# A minibinder against holo-[acyl-carrier-protein] synthase: side chains at the helix and strand contacts

The most distinctive residue of this site is an arginine in a short loop of the target, holo-[acyl-carrier-protein] synthase from Hydrogenibacillus, with further arginines on the helices to either side. The binder is a minibinder of 83 residues. The structures and every effect on binding described here come from a structure-prediction model; none was measured at the bench.

Target sequence: MIVGVGIDLVDQARLARLLERRPRFIERVLTPAERAALPAEGRRRLEFISGRFAAKEALAKAFGTGIGGRFSFQDISLLPGPGGRPAVRAEGDRLKAALGAPGDVRIHVAISHERSHTVAVAIVERWSSAPRLDIDMG

Starting design: DLYARDRLLLDEIENDLYAPDPEARLRYAAEKAREAAEKYGLTVDAEIERDADGNVVGTLTFRRPDGSVVTTDRKTYYVSSNQ

Co-folded model of the target and the binder:
Amino acid sequence: MIVGVGIDLVDQARLARLLERRPRFIERVLTPAERAALPAEGRRRLEFISGRFAAKEALAKAFGTGIGGRFSFQDISLLPGPGGRPAVRAEGDRLKAALGAPGDVRIHVAISHERSHTVAVAIVERWSSAPRLDIDMG
Amino acid sequence: DLYARDRLLLDEIENDLYAPDPEARLRYAAEKAREAAEKYGLTVDAEIERDADGNVVGTLTFRRPDGSVVTTDRKTYYVSSNQ
């Protein structure tokens, strides 16, 4: 059963300007593992940063916690997975705490780059004999 | 701690990162939300309105096939000095 959904939208041109003015943005938003996979330059670099930022915002909404509550940018990595799709990896134990109840949880992330924007959608699915977690995004 | 640093970062970048036309942004987000949610059998209801102070308020409601609500994503864009 789907128990959480989040979406975020990022203007790529504004992000590019932000990166020029705030050099520590990348270190704050990307984990060490993500930074190791970061493209060196160009549009692929911008899309990589934009995609991870938007996806983490969407995930935080899907968990009902928001960034800075029980969820940090450093708690999760989106790394290349099968078929080139981003795979979600928990960094440490805080993602488990944000999920609340025990059970089988599946996280789906879709990232799209269209013209000048990046969209990320995050979906949290739970199934198991354990009690279901209902998430209110408020 | 990491939580406080993340909150401060988001507060500092809000105006720098997000487009100035919140109504157009909300419509585009709703379109993309419907496309993504449809794959999982969800529907999305989008409401865009203005509050008493003229702020733009966008609400996306995600529903399961049985009509029950999964979540409601509500965002207010506060009116600022001339755009």

The loop arginine is Arg22, and its helical neighbors include Arg14, Arg21 and Arg28. In the starting model, binder helix 1 lies near them, with Glu12 forming a salt bridge to Arg22 and Asp16 one to Arg21. Helix 1 also meets the nonpolar target residues Phe25, Phe53 and Phe73. Helix 2 and strand 3 of the binder face the target strand that runs from Met1 to Leu9.

Each round below tests one or more substitutions on the running best, which changes only when a variant is predicted to improve on it.

## Helix 2 at Glu114 and helix 1 at the arginines

The first round combines tyrosine 28 to glutamate with arginine 74 to glycine. Summary for the pair: a predicted setback. Binder Tyr28, on helix 2, packs against target Leu9, His117 and Val119 and hydrogen-bonds to Glu114, whereas Arg74, on strand 3, has no steady contact. The model cannot place the variant reliably, so no new contacts can be read. Losing the aromatic ring at position 28 probably contributes, but the round does not separate the two changes. The starting design remains the running best.

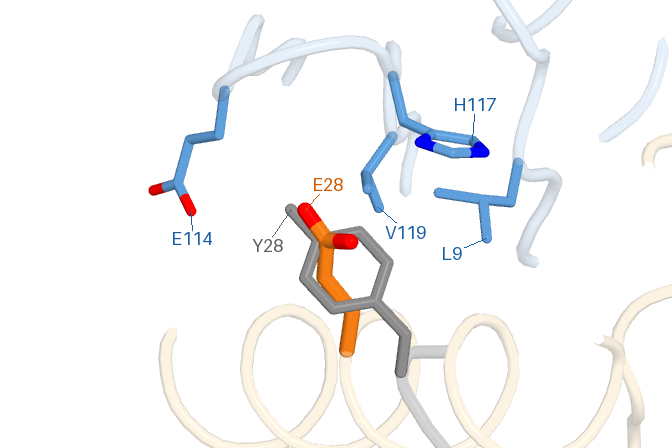
Tyrosine 28 to glutamate, with target residues Leu9, Glu114, His117 and Val119; the old side chain is gray, the new one orange and the target blue. Here and below, any dashes link polar atoms that lie close in one sampled model; a bond that most other predictions lack is treated as absent in the text.

The second round pairs aspartate 16 to glutamate with threonine 71 to asparagine. In simulations of the complex with the target, this variant is predicted to bind more favorably than the running best. Binder Asp16 forms a salt bridge with target Arg21; Glu16 bridges both Arg21 and Arg22 and also packs on Leu18. On strand 3, Thr71 only packs against target Val5, while Asn71 hydrogen-bonds to the Val5 backbone. The longer acid plausibly helps by reaching a second arginine, although the asparagine may share the credit. Both substitutions are carried forward.

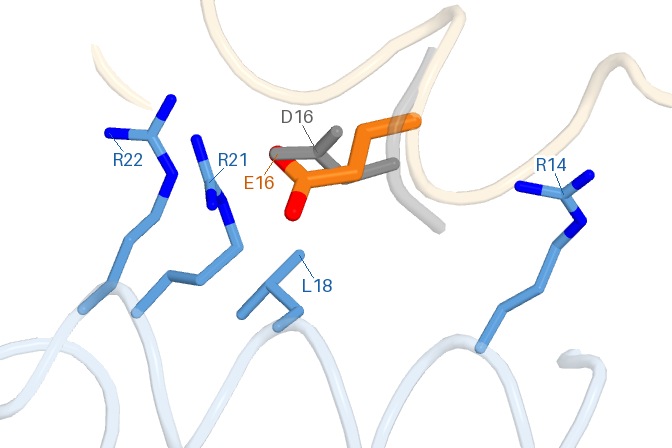
Aspartate 16 to glutamate, with target residues Arg14, Leu18, Arg21 and Arg22.

The next round takes leucine 2 to valine and tyrosine 3 to phenylalanine, both at the start of helix 1. Once this variant is considered, binding to the target is expected to stay level with the running best. Leu2 packs on target Gln74, and Val2 on Ser72 instead. Tyr3 lies against Gly68, Arg70, Phe71 and Ser72; Phe3 keeps all four and adds Arg94. The tyrosine hydroxyl has no hydrogen bond in the model, which may be why its loss costs little. The running best is retained.

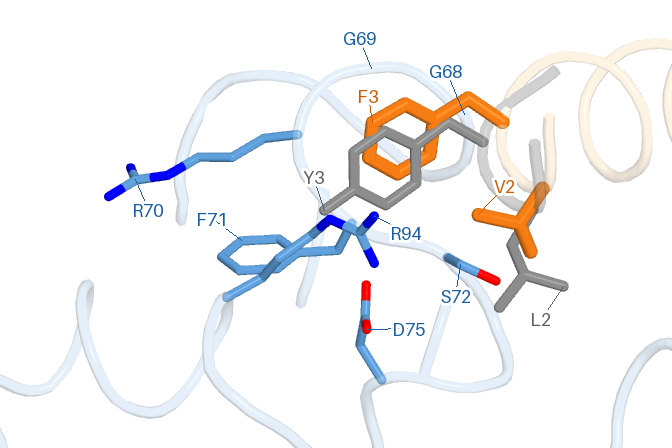
Leucine 2 to valine and tyrosine 3 to phenylalanine, with target residues including Gly68, Arg70, Phe71, Ser72 and Arg94.

## The edge strand, from Met1 to Ile7

Three substitutions enter together: tyrosine 40 to asparagine, arginine 64 to tyrosine and aspartate 73 to asparagine. Their combined effect on binding is predicted to be favorable. Asn40, on helix 2, keeps the packing of Tyr40 on target Ile2 and Ile123. Tyr64, in a loop, likewise keeps the contact of Arg64 with Met1 and its hydrogen bond to the Ile2 backbone. The clearest change is on strand 3, where Asp73 gives up a salt bridge with target Lys61 and Asn73 gains side-chain hydrogen bonds to the backbones of Val5 and Ile7. A neutral amide seems well suited to this exposed backbone, though the round does not isolate it. All three are carried forward.

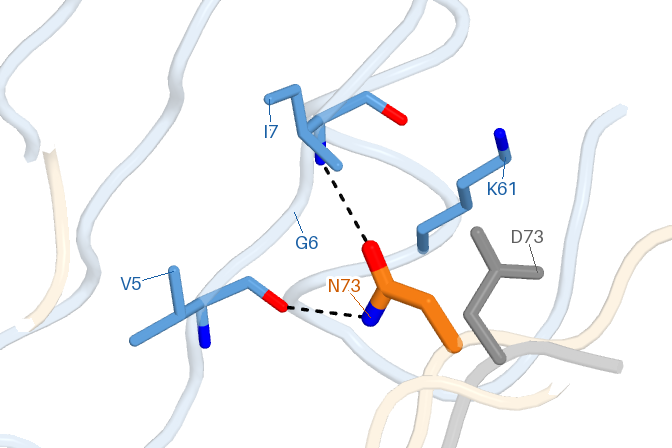
Aspartate 73 to asparagine, with target residues Val5, Gly6, Ile7 and Lys61.

Phenylalanine 62 to threonine is tested alone. Summary for this substitution: a large predicted setback. Phe62, on strand 2 of the binder, packs against target Val5, and with threonine the model no longer finds a dependable arrangement of the complex. Threonine is smaller and more polar, so the likely cost is the nonpolar cover over Val5. Phe62 stays in the running best.

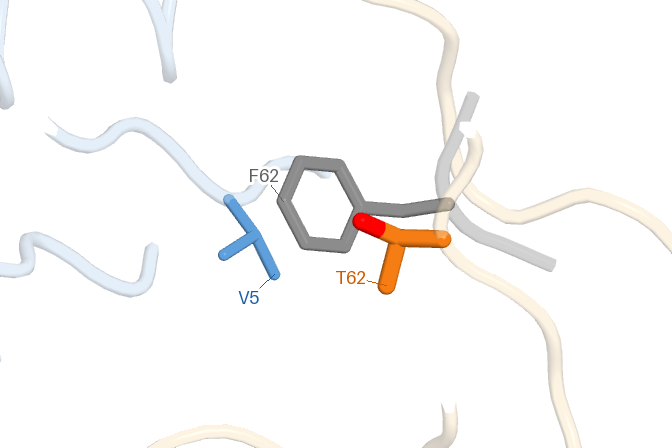
Phenylalanine 62 to threonine, with target residue Val5.

The following round joins glutamate 14 to arginine, on helix 1, with arginine 25 to aspartate, on helix 2. In simulations of the complex, the variant is predicted to bind more favorably than the running best. Binder position 14 has no steady contact before or after. Arg25 merely grazes target Asp11 and His117, whereas Asp25 packs on Leu9 and hydrogen-bonds to His117. That new polar contact is a plausible source of the gain, but position 14 cannot be excluded. Both substitutions are carried forward.

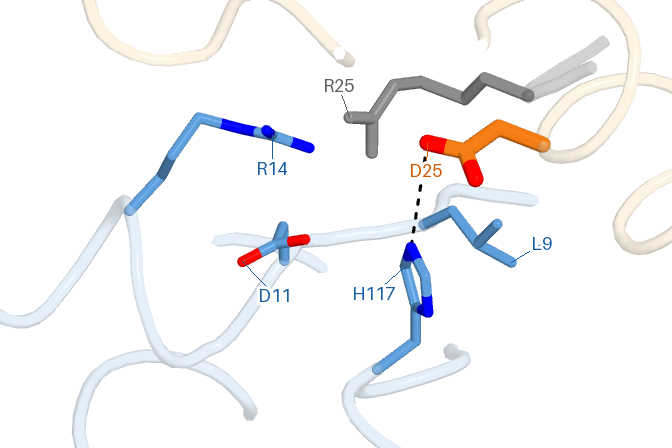
Arginine 25 to aspartate, with target residues Leu9, Asp11, Arg14 and His117.

## The Phe53 pocket and strand 3

Here leucine 10 to alanine, on helix 1, accompanies asparagine 73 to alanine, on strand 3. Once the variant is considered, binding is expected to decrease greatly relative to the running best. Leu10 packs on target Phe53, Ile67 and Phe73; Ala10 keeps the last two and loses Phe53. Ala73 forfeits the hydrogen bonds of Asn73 to the Val5 and Ile7 backbones. Binder Arg14 gains a salt bridge with target Glu57, evidently without compensating. Alanine is too small to fill the one place and too nonpolar to bond in the other, and the two losses remain entangled. The running best stands.

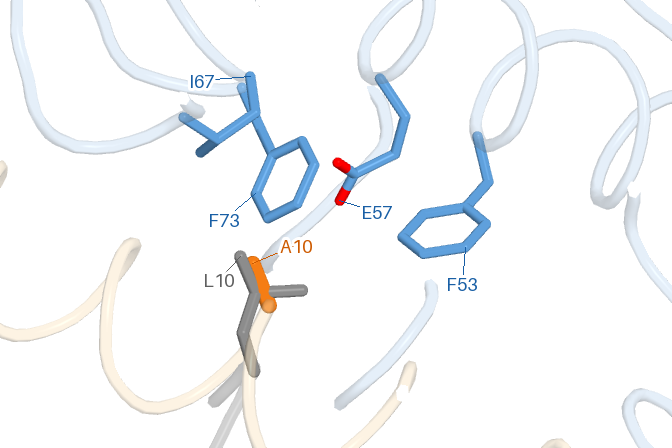
Leucine 10 to alanine, with target residues Phe53, Glu57, Ile67 and Phe73.

Glutamate 31 to arginine, on helix 2, is paired with asparagine 71 to tryptophan, on strand 3. The predicted effect on binding is strongly detrimental. Glu31 only brushes target Arg115. Asn71 does more, packing on Gly4 and Val5 and hydrogen-bonding to the backbones of Val5 and Lys61. The variant has no reliable modelled position. Exchanging a small amide for a large, mostly nonpolar ring system is a reasonable suspect, with the added charge at position 31 unresolved. Neither substitution is kept.

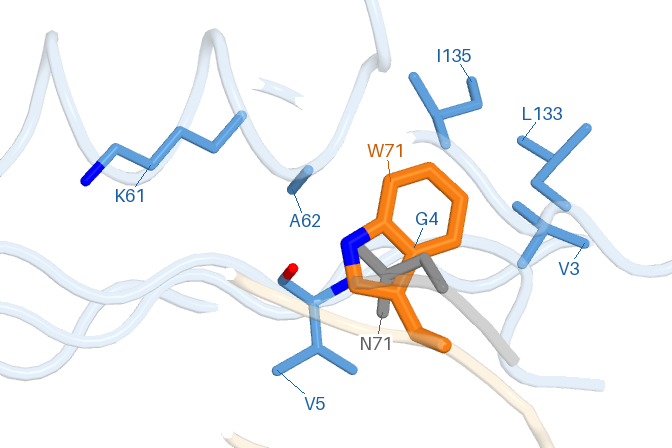
Asparagine 71 to tryptophan, with target residues including Val3, Gly4, Val5, Lys61 and Ala62.

Leucine 2 to alanine and arginine 7 to asparagine both trim helix 1. Summary for the pair: a predicted neutral change. Leu2 packs on target Ser72 and Gln74, while Ala2 makes only slight contact with Ser72 and Arg94. Arg7 packs on Gly68 and hydrogen-bonds to its backbone; Asn7 does no more than graze Ile67 and Gly68. The lost contacts would suggest a cost, and the model does not explain its absence. The running best is unchanged.

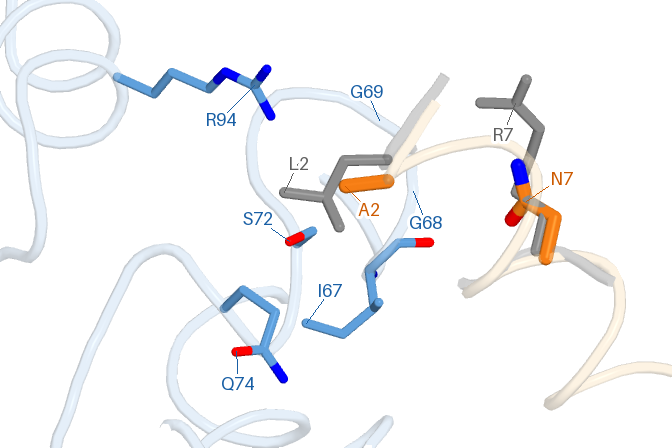
Leucine 2 to alanine and arginine 7 to asparagine, with target residues including Ile67, Gly68, Ser72, Gln74 and Arg94.

Leucine 17 to isoleucine is a single substitution near the end of helix 1. In simulations, the variant is predicted to bind as favorably as the running best. Leu17 packs on target Arg14, Leu18 and Phe53, and Ile17 keeps the latter two. The side chains are similar in size and equally nonpolar, which probably accounts for the result. Leucine is retained.

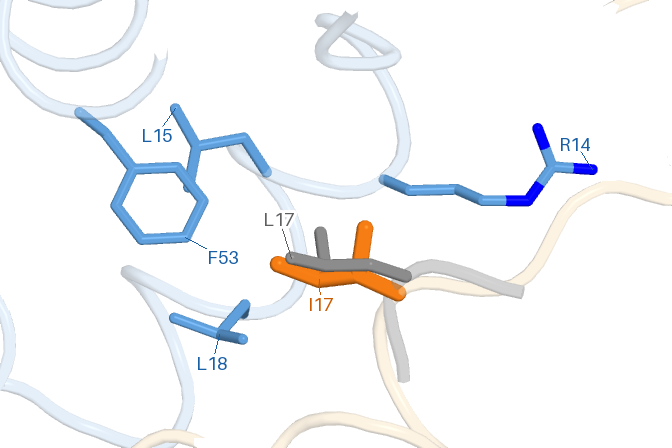
Leucine 17 to isoleucine, with target residues Arg14, Leu15, Leu18 and Phe53.

## Position 74 and the ends of helix 1

Arginine 74 to tyrosine stands alone on strand 3. Once it is considered, binding is expected to decrease greatly relative to the running best. Arg74 has only a glancing contact with target Lys61, and the variant yields no trustworthy placement. The contacts therefore do not explain so large a loss. Arg74 remains.

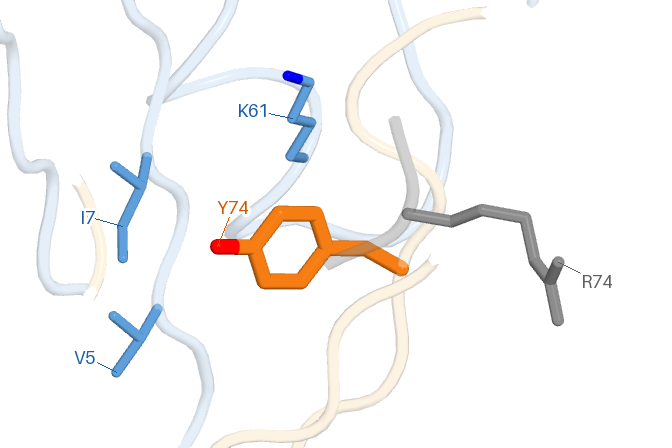
Arginine 74 to tyrosine, with target residues Val5, Ile7 and Lys61.

Another round gathers arginine 5 to lysine, isoleucine 13 to glutamate and tyrosine 18 to leucine. Their combined effect on binding is predicted to be neutral. Arg5 packs on target Arg28 despite the like charge, and Lys5 has no steady contact. Ile13 touches Leu18, Arg22, Phe25 and Phe53, of which Glu13 keeps Leu18 and Phe25. Position 18 bonds to target Arg14 through the binder's own backbone, so leucine preserves that contact. Why the other losses cost nothing overall is not evident. The running best is retained.

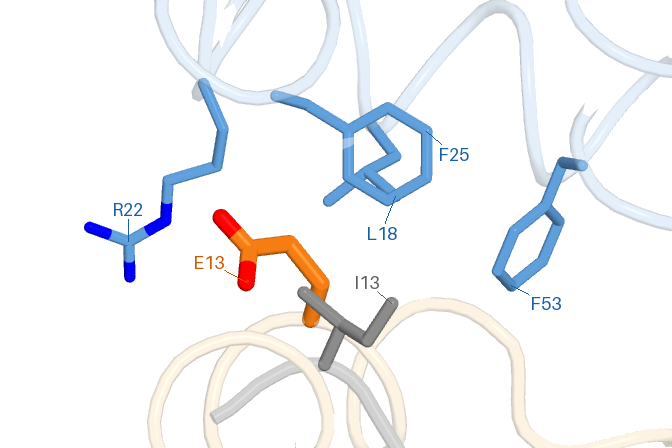
Isoleucine 13 to glutamate, with target residues Leu18, Arg22, Phe25 and Phe53.

Aspartate 6 to glutamate, alanine 29 to tyrosine and asparagine 71 to arginine come next. Summary for the three: a predicted neutral change. Glu6 keeps every contact of Asp6, including hydrogen bonds to target Ser72 and the Phe73 backbone. Ala29 barely meets Ile7 and Leu9, whereas Tyr29 packs on Ile7, Asp8 and Leu9 and hydrogen-bonds to Lys61 and the Ile7 backbone. Arg71 exchanges the backbone bonds of Asn71 for others, to Val3 and Ala62. Gains at position 29 may be offset elsewhere, but the round cannot show it. None is adopted.

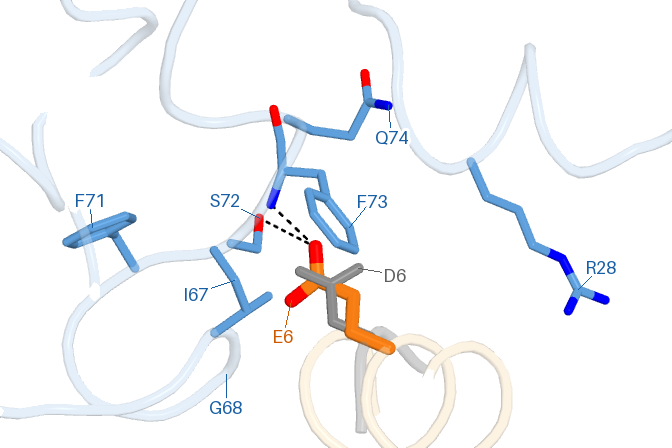
Aspartate 6 to glutamate, with target residues including Arg28, Ile67, Ser72 and Phe73.

Aspartate 6 to leucine, aspartate 25 to histidine and phenylalanine 62 to leucine are tried as a set. In simulations, the variant is predicted to bind far less favorably than the running best, and its position on the target is uncertain. Leu6 cannot replace the hydrogen bonds of Asp6 to Ser72 and Phe73, a likely contributor. The changes at His117 and Val5, which Asp25 and Phe62 contact, may matter as well. The running best stands.

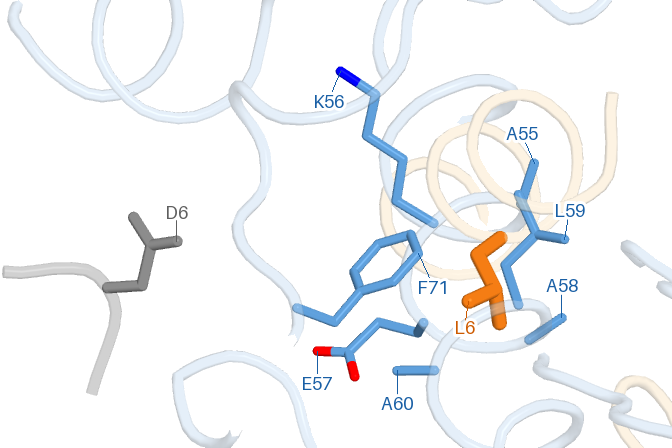
Aspartate 6 to leucine, laid onto the earlier design's pose, with target residues including Glu57, Leu59, Ala60 and Phe71.

## Helix 2 over Ile7, Asp8 and Leu9

Alanine 29 to methionine is made alone. Once it is considered, binding is expected to increase relative to the running best. Ala29 hardly reaches target Ile7 and Leu9, while Met29 packs on both and on Asp8. A longer nonpolar side chain plausibly covers this patch better. Binder Lys75 also gains a hydrogen bond to the Leu9 backbone. Met29 is carried forward.

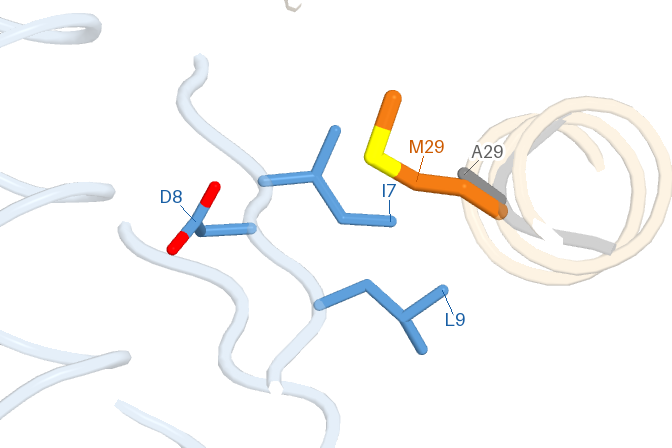
Alanine 29 to methionine, with target residues Ile7, Asp8 and Leu9.

Tyrosine 3 to phenylalanine returns, now by itself. Its effect on binding is predicted to be neutral. Phe3 keeps the packing of Tyr3 on target Gly68, Arg70, Phe71, Ser72 and Arg94 and adds Gly69. The aromatic ring appears to do the work here, with the hydroxyl dispensable. Tyrosine is retained.

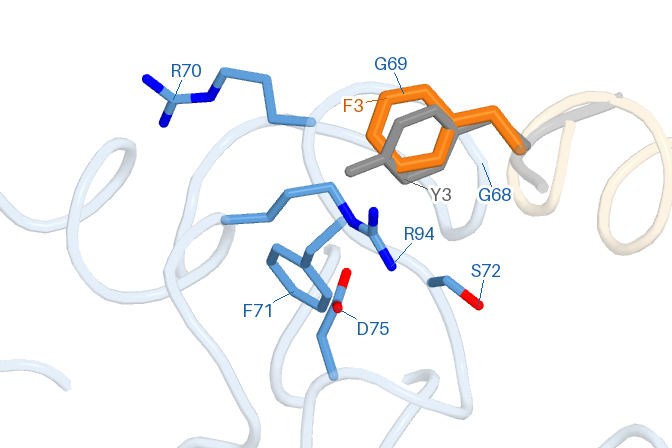
Tyrosine 3 to phenylalanine, with target residues including Gly68, Arg70, Phe71, Ser72 and Arg94.

Tyrosine 28 to leucine is combined with alanine 33 to lysine, both on helix 2. Summary for the pair: a large predicted setback. Tyr28 packs on target Leu9 and Val119 and hydrogen-bonds to Glu114; Ala33 packs on Ile7. The variant cannot be positioned with confidence. Leucine lacks both the ring and the hydroxyl of tyrosine, a probable cost, though the lysine may add its own. The running best is unchanged.

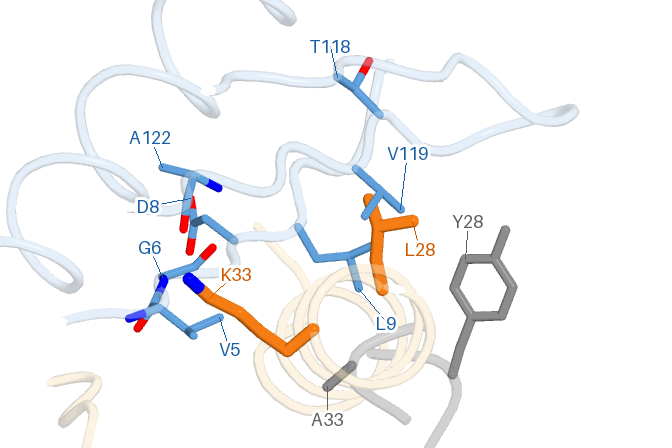
Tyrosine 28 to leucine and alanine 33 to lysine, laid onto the earlier design's pose, with target residues including Val5, Asp8, Leu9 and Val119.

Isoleucine 13 to leucine, proline 20 to tyrosine and asparagine 71 to leucine form one variant. In simulations, it is predicted to bind less favorably than the running best. Leu13 loses Phe53 from the target contacts of Ile13, and position 20 makes only grazing contact either way. Leu71 packs on Gly4 and Ala62 but cannot form the hydrogen bonds of Asn71 to the Val5 and Lys61 backbones, perhaps the main cost. None is adopted.

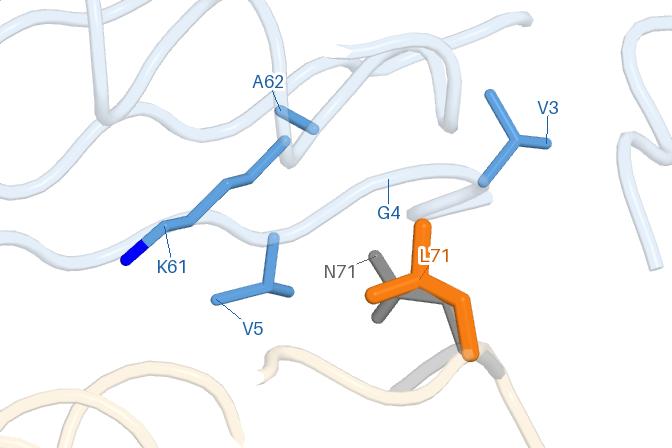
Asparagine 71 to leucine, with target residues Val3, Gly4, Val5, Lys61 and Ala62.

Aspartate 25 to arginine and asparagine 40 to tyrosine are tested together on helix 2. Once the variant is considered, binding is expected to decrease relative to the running best. Arg25 keeps the contacts with target Leu9 and His117 and turns a like-charge approach to Asp11 into a salt bridge. Tyr40 keeps Ile2 and adds Ile123. These contacts look no poorer than before, so they do not explain the loss. Asp25 and Asn40 remain.

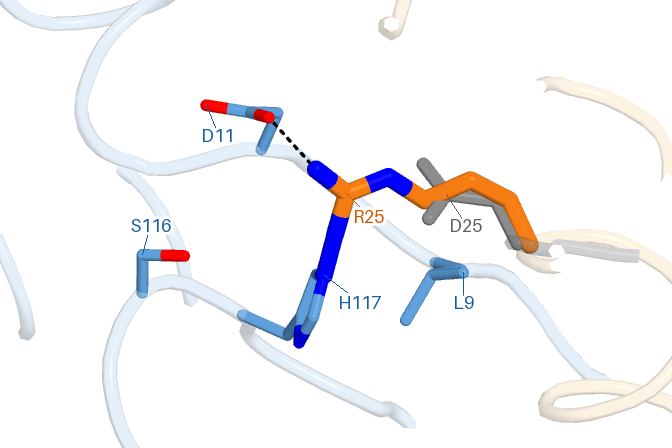
Aspartate 25 to arginine, with target residues Leu9, Asp11, Ser116 and His117.

## The assembled interface

The overall best is the variant that introduced Met29, predicted to bind far better than the starting design and modelled with a confident interface.

Final design: DLYARDRLLLDEIRNELYAPDPEADLRYMAEKAREAAEKNGLTVDAEIERDADGNVVGTLTFRYPDGSVVNTNRKTYYVSSNQ

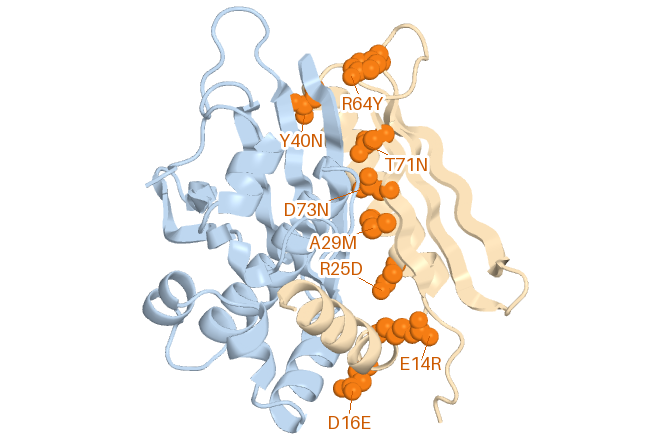
The whole final complex, target pale blue and binder pale orange, with side chains that differ from the start as orange spheres.

The predictions favor a binder whose helix 1 offers acids to the target's arginines, with Glu16 reaching Arg21 and Arg22, and a large nonpolar residue at position 10 for the Phe53 pocket. Position 3 needs an aromatic ring but not its hydroxyl, position 17 accepts leucine or isoleucine, and position 6 appears to favor an acid.

On helix 2, Tyr28 suits the Leu9, Val119 and Glu114 contacts, and Met29 covers Ile7 to Leu9. Asp25 is favored too, for reasons the contacts leave open. Phe62 should stay large and aromatic over Val5. On strand 3, asparagines at 71 and 73 pair with exposed backbone; arginine at 71 is tolerated in one combination.

The predictions advise against shrinking Phe62 and, less certainly because changes came together, against nonpolar replacements at positions 6, 71 and 73. Arg74 is best left alone despite its faint contact. Positions 2 and 7 look more forgiving.